Designing a minibinder for a cyanobacterial HxlR-type protein

The surface this binder covers spans helices, strands and a proline-rich loop, with several arginines set among aromatic and small polar side chains. It belongs to an HTH hxlR-type domain-containing protein from Cyanophyceae, and the binder is a helical miniprotein of 83 residues.

Target sequence: MDHQRGFQQGEHQGECKAELALKVIQGRWSVLILRELVDGIQRFSDLQRALEGVSQKVLTAQLRDLEADGVVHRTIHPEVPPRVDYALTDLGIELLPVLDGLHAWGERQADFNAASR

Starting binder: MSKKERFKAAREEYKDDKQDIANYFANEAEERKDAIRAKLGNSKAAQKKFKKVDKEVAKMHKASVKEYLKIYKEKMKAIANSQ

This is the structural model for those sequences.
Amino acid sequence: MDHQRGFQQGEHQGECKAELALKVIQGRWSVLILRELVDGIQRFSDLQRALEGVSQKVLTAQLRDLEADGVVHRTIHPEVPPRVDYALTDLGIELLPVLDGLHAWGERQADFNAASR
Amino acid sequence: MSKKERFKAAREEYKDDKQDIANYFANEAEERKDAIRAKLGNSKAAQKKFKKVDKEVAKMHKASVKEYLKIYKEKMKAIANSQ
């Protein structure tokens, strides 16, 4: 039947944009950080307070990963003490509908699991 | 806001500022180490330089906290002298 005789290029290369998104959000705190940044610029200490239980070292590492992924931007204000702010990039903002979709799907799965008892 | 509430707010601000300072210097150390890794990888020479970076950044971190502590003490004195 379908032995995928695609003799063309491009669309059969299998590059899946979902894989890129999954890599960005697979960190333990990644989704929570992104959700905290929805409302705008956040100071590092405000993020740490909002993410109950996260250590400074873990949060810093997670934020560096998100920055490297291009979805978070760090701004340093050269004062004493220096103030460090984090915000979503344009690319990070574009990820928000994806997170909303994942959340909605998760609610449907939770309903399915409860009904299957 | 009461004097007691102002002292509490100032203490929380100080805790928050110390976390921001720690985050700032943690990033500084990693940026310097990234530059070393780009040239030397994880060689023995790189490991020696990583230790120097940690020592240098720790000095800068301590100095920054000391300078901020002066500012915090002035704020606490102003609250103590207020109505």
């Amino acid at each position: 039947m379908d032995h995928q005789r695609g003799f063309q290029q491009g669309e059969h290369q299998g590059e899946c944009k979902a894989e890129l998104a999954l890599k960005v959000i697979q960190g333990r705190w990644s989704v929570l950080i992104l959700r905290e940044l929805v409302d705008g610029i956040q100071r590092f200490s405000d993020l740490q307070r909002a993410l109950e239980g996260v250590s400074q070292k873990v949060l810093t590492a997670q934020l560096r990963d998100l920055e490297a992924d291009g979805v978070v931007h760090r701004t340093i204000h050269p004062e004493v003490p220096p103030r460090v702010d984090y915000a979503l990039t344009d690319l990070g903002i574009e990820l928000l509908p994806v997170l909303d979709g994942l959340h909605a799907w998760g609610e449907r799965q939770a309903d399915f699991n409860a009904a299957s008892r | 806001m009461s004097k007691k509430e102002r002292f509490k707010a100032a203490r929380e601000e100080y805790k928050d500022d110390k976390q921001d300072i720690a985050n700032y210097f943690a990033n500084e150390a990693e940026e310097r180490k990234d530059a070393i890794r780009a040239k030397l990888g994880n060689s023995k020479a790189a490991q020696k330089k990583f230790k120097k970076v940690d020592k240098e950044v720790a000095k800068m971190h301590k100095a920054s906290v000391k300078e901020y502590l002066k500012i915090y003490k002035e704020k606490m004195k102003a609250i103590a002298n207020s109505q």

All the structures and effects described here are computed predictions, unverified by measurement. Each mutant carries an edit to the running best, which is at first the starting binder.

1. Is predicted binding gained or reduced with p.Asp20Ser? Reduced. Asp20, in the binder's first helix, forms a salt bridge with target Arg43 and hydrogen-bonds to the backbone and side chain of target Ser45. Serine only grazes these residues, probably because it lacks both the reach and the charge. Asp20 stays.

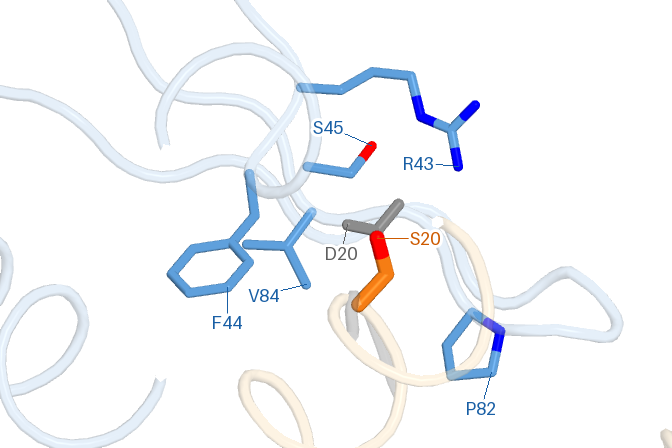
The p.Asp20Ser edit, with the old side chain in gray, the new one in orange, and target Arg43, Phe44 and Ser45 in blue. Each close-up shows one of several predicted models, with close polar atoms joined by dashes; the discussion ignores those that don't recur across predictions.

2. Is p.Asp17Ser predicted to strengthen or weaken binding? To strengthen it. This first-helix position trades its salt bridge with target Arg43 for a hydrogen bond and still rests against target Pro81. Binder Glu13 now pairs with Arg43, a rearrangement that may outweigh the hydrogen bond lost between binder Asp20 and the target's Ser45 side chain. This mutant becomes the running best.

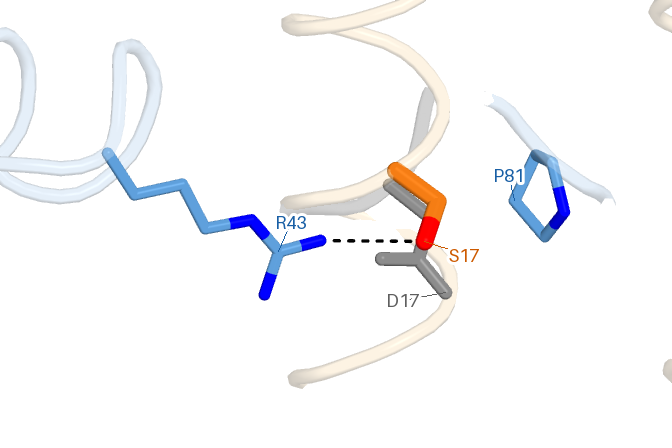
The p.Asp17Ser edit beside target Arg43 and Pro81.

3. Does p.Asp16Gln give the target a stronger predicted partner than the running best? No, a weaker one. Binder Asp16 lies near the like-charged target Asp46, and glutamine replaces that repulsion with a hydrogen bond. But the salt bridge to target Arg49 goes, and binder Gln19 loses hold of target Gln48. These losses seem to cost more than the relief is worth, and Asp16 is kept.

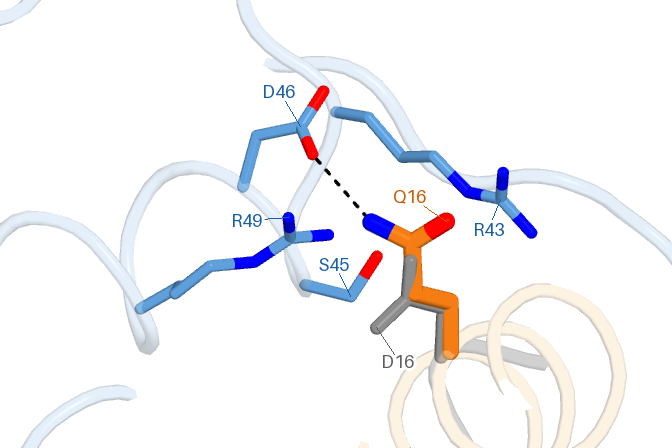
The p.Asp16Gln edit among target Arg43, Ser45, Asp46 and Arg49.

4. Would p.Glu13Gln be expected to raise or lower binding? Lower it, most likely. Glutamine is about the size of glutamate but neutral, and the salt bridge to target Arg43 gives way to no lasting contact. Binder Ser17 also loses its hydrogen bond to that arginine. Charge appears to be what counts here, and Glu13 remains.

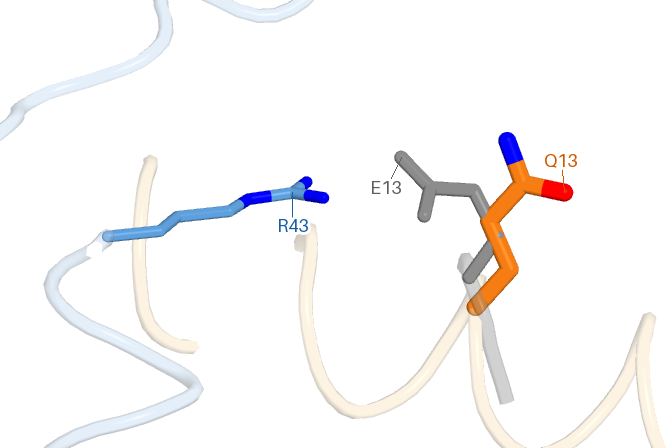
The p.Glu13Gln edit with target Arg43.

5. Does the model show binding gained or reduced with p.Ala26Asn? Neither; it is about unchanged. The binder's alanine only brushes target Gln56 and Thr60, whereas asparagine hydrogen-bonds to Gln56. The new bond may merely replace those the amides would make with water. Ala26 stays.

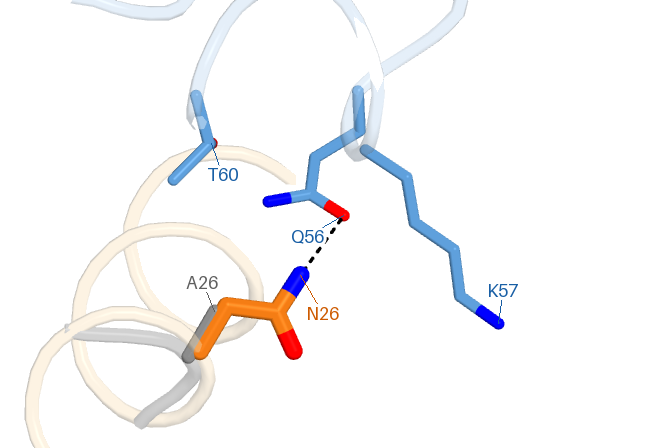
The p.Ala26Asn edit near target Gln56, Lys57 and Thr60.

6. Is p.Lys70Ala predicted to strengthen or weaken binding? Neither; predicted binding stays about the same. At this position in the binder's second helix, neither lysine nor alanine keeps in contact with the target, so there is presumably little to lose. The edit is not carried forward.

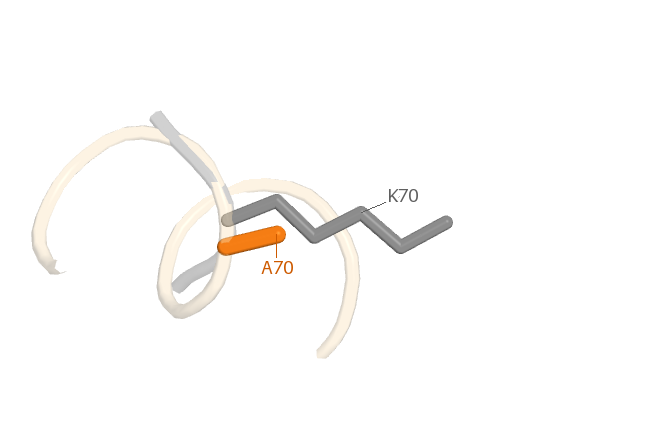
The p.Lys70Ala edit, with no target residue close enough to draw.

7. Should we expect a stronger partner for the target from p.Asn23Ile? No, a far weaker one. Asn23, in the binder's first helix, lies against target Phe44 and hydrogen-bonds to target Thr60 and Tyr86. Isoleucine touches target Phe44, Gln56 and Val84, but its side chain cannot hydrogen-bond, and binder Asp20 also loses its bond to the target's Ser45 backbone. Extra packing seems a poor substitute for these polar links. Asn23 is retained.

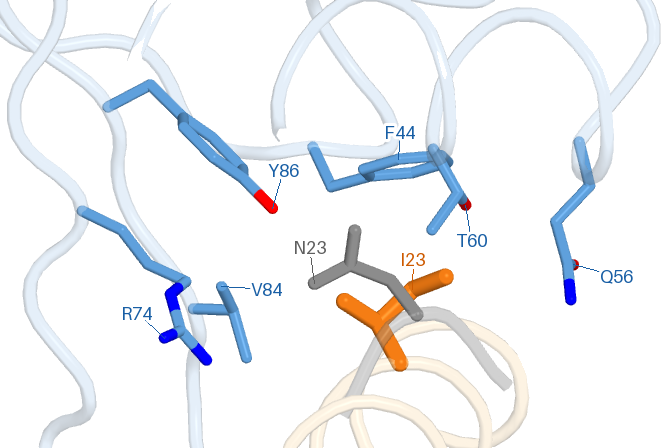
The p.Asn23Ile edit among target Phe44, Gln56, Thr60, Val84 and Tyr86.

8. Relative to the running best, would p.Ala22Gly raise or lower expected binding? Neither, most likely. The binder gives up a methyl group resting on target Gln56, and its backbone hydrogen-bonds to that residue instead. The exchange looks roughly even, and Ala22 stays.

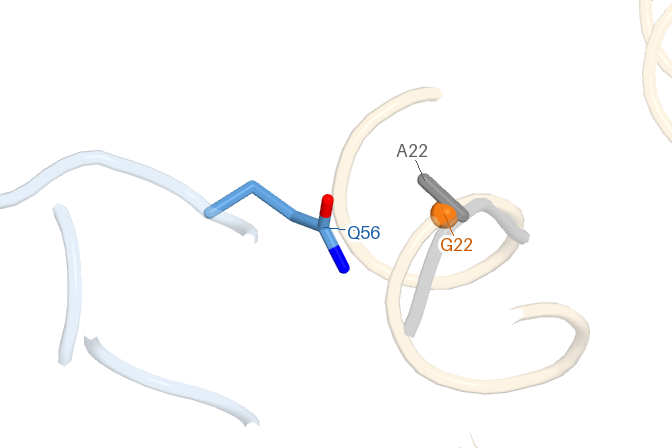
The p.Ala22Gly edit beside target Gln56.

9. Is computed binding gained or reduced with p.Asn27Glu? Neither; it holds about level. Binder Asn27 hydrogen-bonds to target Arg64 and touches target Arg74, while glutamate forms salt bridges with both. The contacts alone do not explain the lack of gain, though binder Glu31 and Asp34 already offer these arginines negative charge. Asn27 is kept.

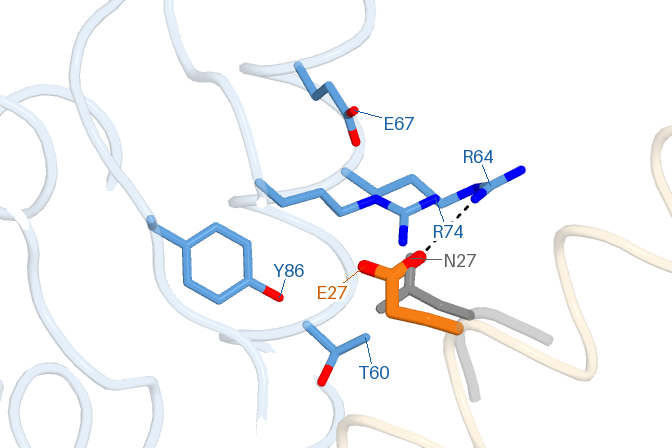
The p.Asn27Glu edit with target Thr60, Arg64, Arg74 and Tyr86.

10. Is p.Ala22Leu predicted to strengthen or weaken binding? Neither; the prediction is much the same. Leucine leans on target Gln56 just as alanine does. Together with the glycine mutant, this suggests that side-chain size matters little at this binder position. The running best keeps alanine.

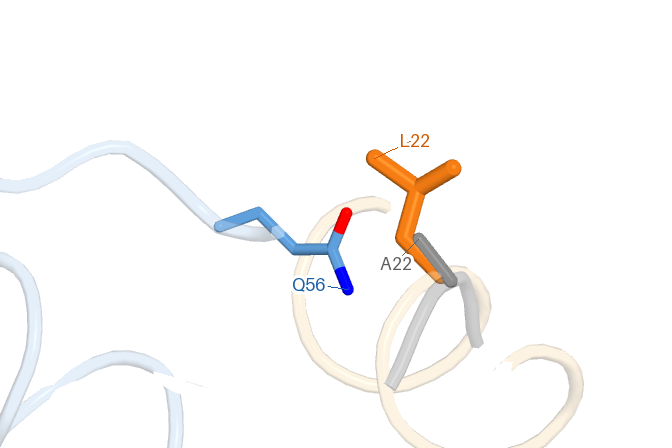
The p.Ala22Leu edit beside target Gln56.

11. Does p.Gln19Val give the target a stronger partner in the model? Yes, a stronger one. Binder Gln19 touches target Phe44 and hydrogen-bonds to target Gln48, whereas valine nestles against target Phe44, Ser45 and Gln56. Binder Asp20 regains its bond to the Ser45 side chain, and binder Tyr24 reaches target Pro78, although binder Ser17 and Asn27 lose hydrogen bonds. A compact nonpolar side chain may seat the first helix better. Val19 joins Ser17 in the running best.

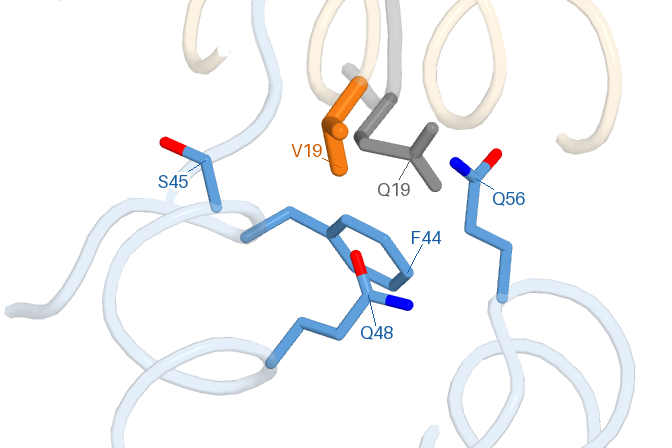
The p.Gln19Val edit among target Phe44, Ser45, Gln48 and Gln56.

12. Would p.Glu31Asp be expected to raise or lower binding? Raise it, most likely. Farther along the binder's first helix, Glu31 pairs with target Arg74 alone, while aspartate bridges to target Arg64 as well. Binder Asn27 also recovers its hydrogen bond to Arg64. The shorter side chain apparently places the same charge better between the arginines, and Asp31 is carried forward.

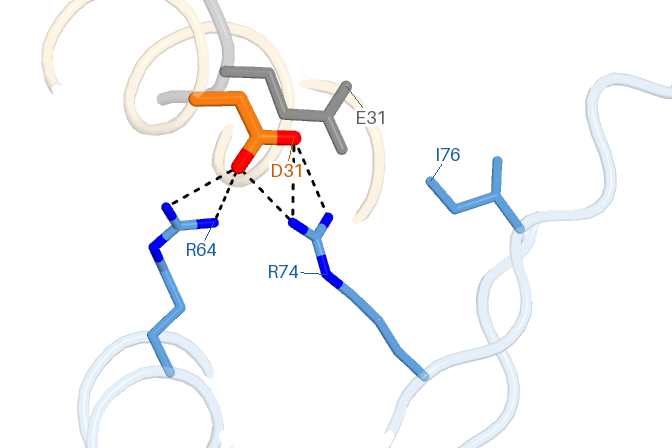
The p.Glu31Asp edit near target Arg64, Arg74 and Ile76.

13. In this running best, is predicted binding gained or reduced with p.Asp20Ser? Greatly reduced. Serine again forfeits the salt bridge to target Arg43 and the hydrogen bonds to target Ser45. This time, packing against target Arg83 is lost too, and binder Ile71 parts from target Val80, which may explain the larger penalty. Asp20 stays.

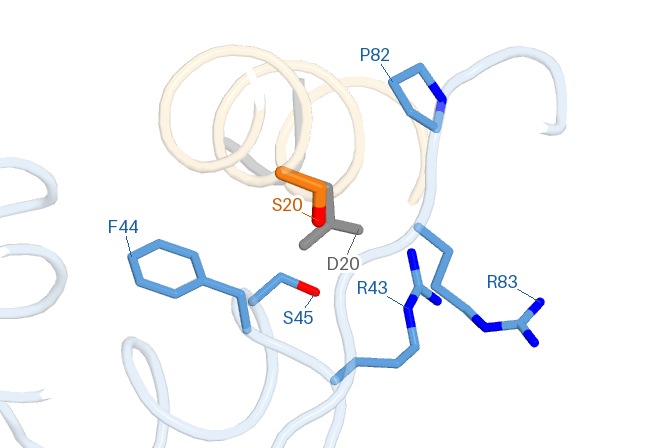
The p.Asp20Ser edit with target Arg43, Phe44, Ser45 and Arg83.

14. Is p.Asp31Asn predicted to strengthen or weaken binding? To weaken it. Asparagine keeps the shape of aspartate without its charge, so the salt bridges to target Arg64 and Arg74 dwindle to a hydrogen bond with Arg64. Read alongside glutamate, this suggests that the position needs negative charge as well as short reach. Asp31 remains.

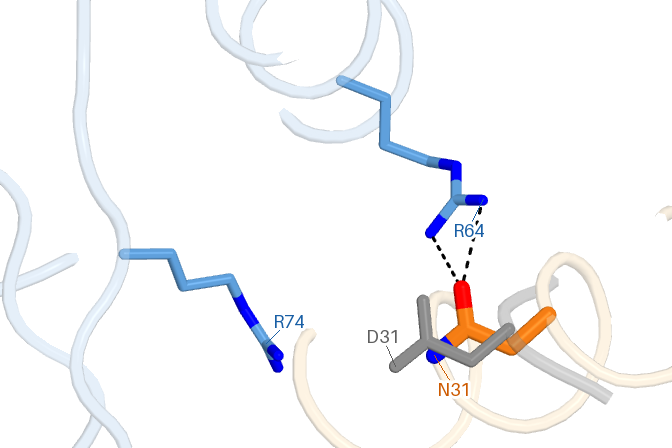
The p.Asp31Asn edit beside target Arg64 and Arg74.

15. Can we expect p.Asn23Arg to give the target a stronger partner? No, a much weaker one. Arginine still touches target Phe44 and hydrogen-bonds to target Thr60, adding a bond to target Gln56, but the link to target Tyr86 is gone. Isoleucine loses that link too, which points to a site suited to a small amide. Positive charge may also be unwelcome on this arginine-rich surface. Asn23 is kept.

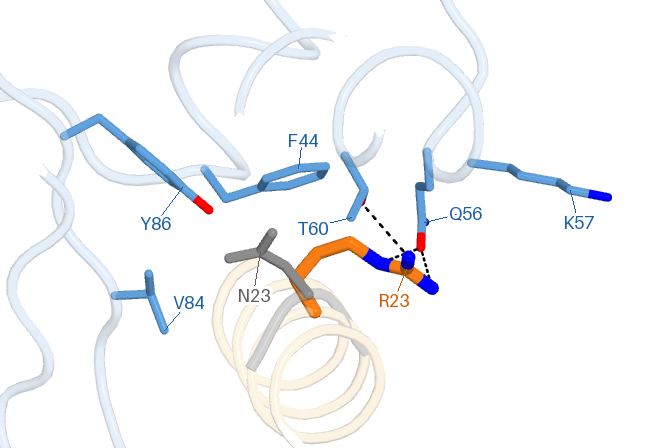
The p.Asn23Arg edit among target Phe44, Gln56, Thr60 and Tyr86.

16. Relative to the running best, would p.Asp20Gln raise or lower expected binding? Lower it sharply. Glutamine hydrogen-bonds to the backbone of target Phe44, Ser45 and Val84, yet cannot form a salt bridge with target Arg43. Binder Asp16 takes up that pairing, and binder Ile71 leaves target Val80. Since serine also fares poorly, a carboxylate at this very spot seems to matter more than added hydrogen bonds. Asp20 is retained.

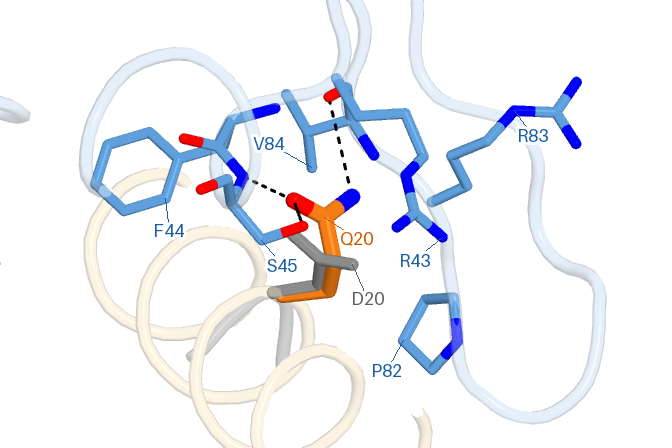
The p.Asp20Gln edit with target Arg43, Phe44, Ser45 and Val84.

17. Is modelled binding gained or reduced with p.Glu67Asp? Neither; it is essentially unchanged. Glu67, in the binder's second helix, rests against target Val80, and the shorter aspartate makes no lasting contact. That touch probably contributes little, and the edit is left out.

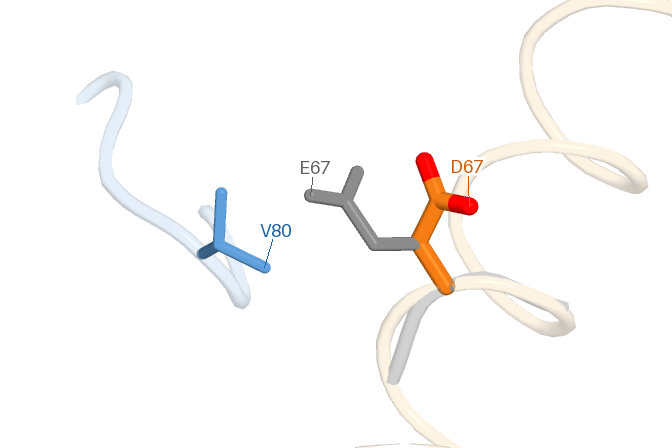
The p.Glu67Asp edit near target Val80.

The best design in the series combines p.Asp17Ser, p.Gln19Val and p.Glu31Asp, and is predicted to bind far better than the start, with a confidently modelled interface.

Final binder: MSKKERFKAAREEYKDSKVDIANYFANEAEDRKDAIRAKLGNSKAAQKKFKKVDKEVAKMHKASVKEYLKIYKEKMKAIANSQ

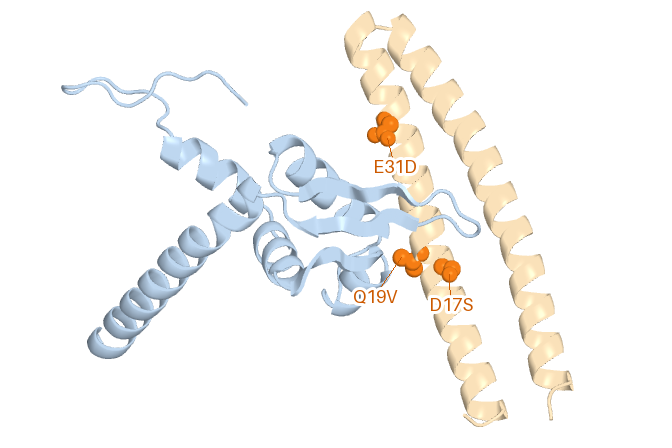
The final complex, with the target in pale blue, the binder in pale orange and the side chains that differ from the start as orange spheres.

What, then, does this target want from a binder? The predictions favor a helix with well-placed acids: Asp20 against target Arg43 and Ser45, Glu13 by target Arg43, Asp16 by target Arg49, and the short Asp31 between target Arg64 and Arg74. They also favor the small amide of binder Asn23 facing target Thr60 and Tyr86, a compact Val19 against target Phe44, and serine over aspartate at binder position 17. Binder Ile21, Tyr24, Tyr68 and Ile71 cover the target's proline-rich loop, though no mutant tests them.

The predictions argue most strongly against replacing binder Asp20 or Asn23, and also against neutralizing positions 13, 16 or 31. The edits tried at binder positions 22, 26, 27, 67 and 70 make little difference, even where they add a hydrogen bond or salt bridge.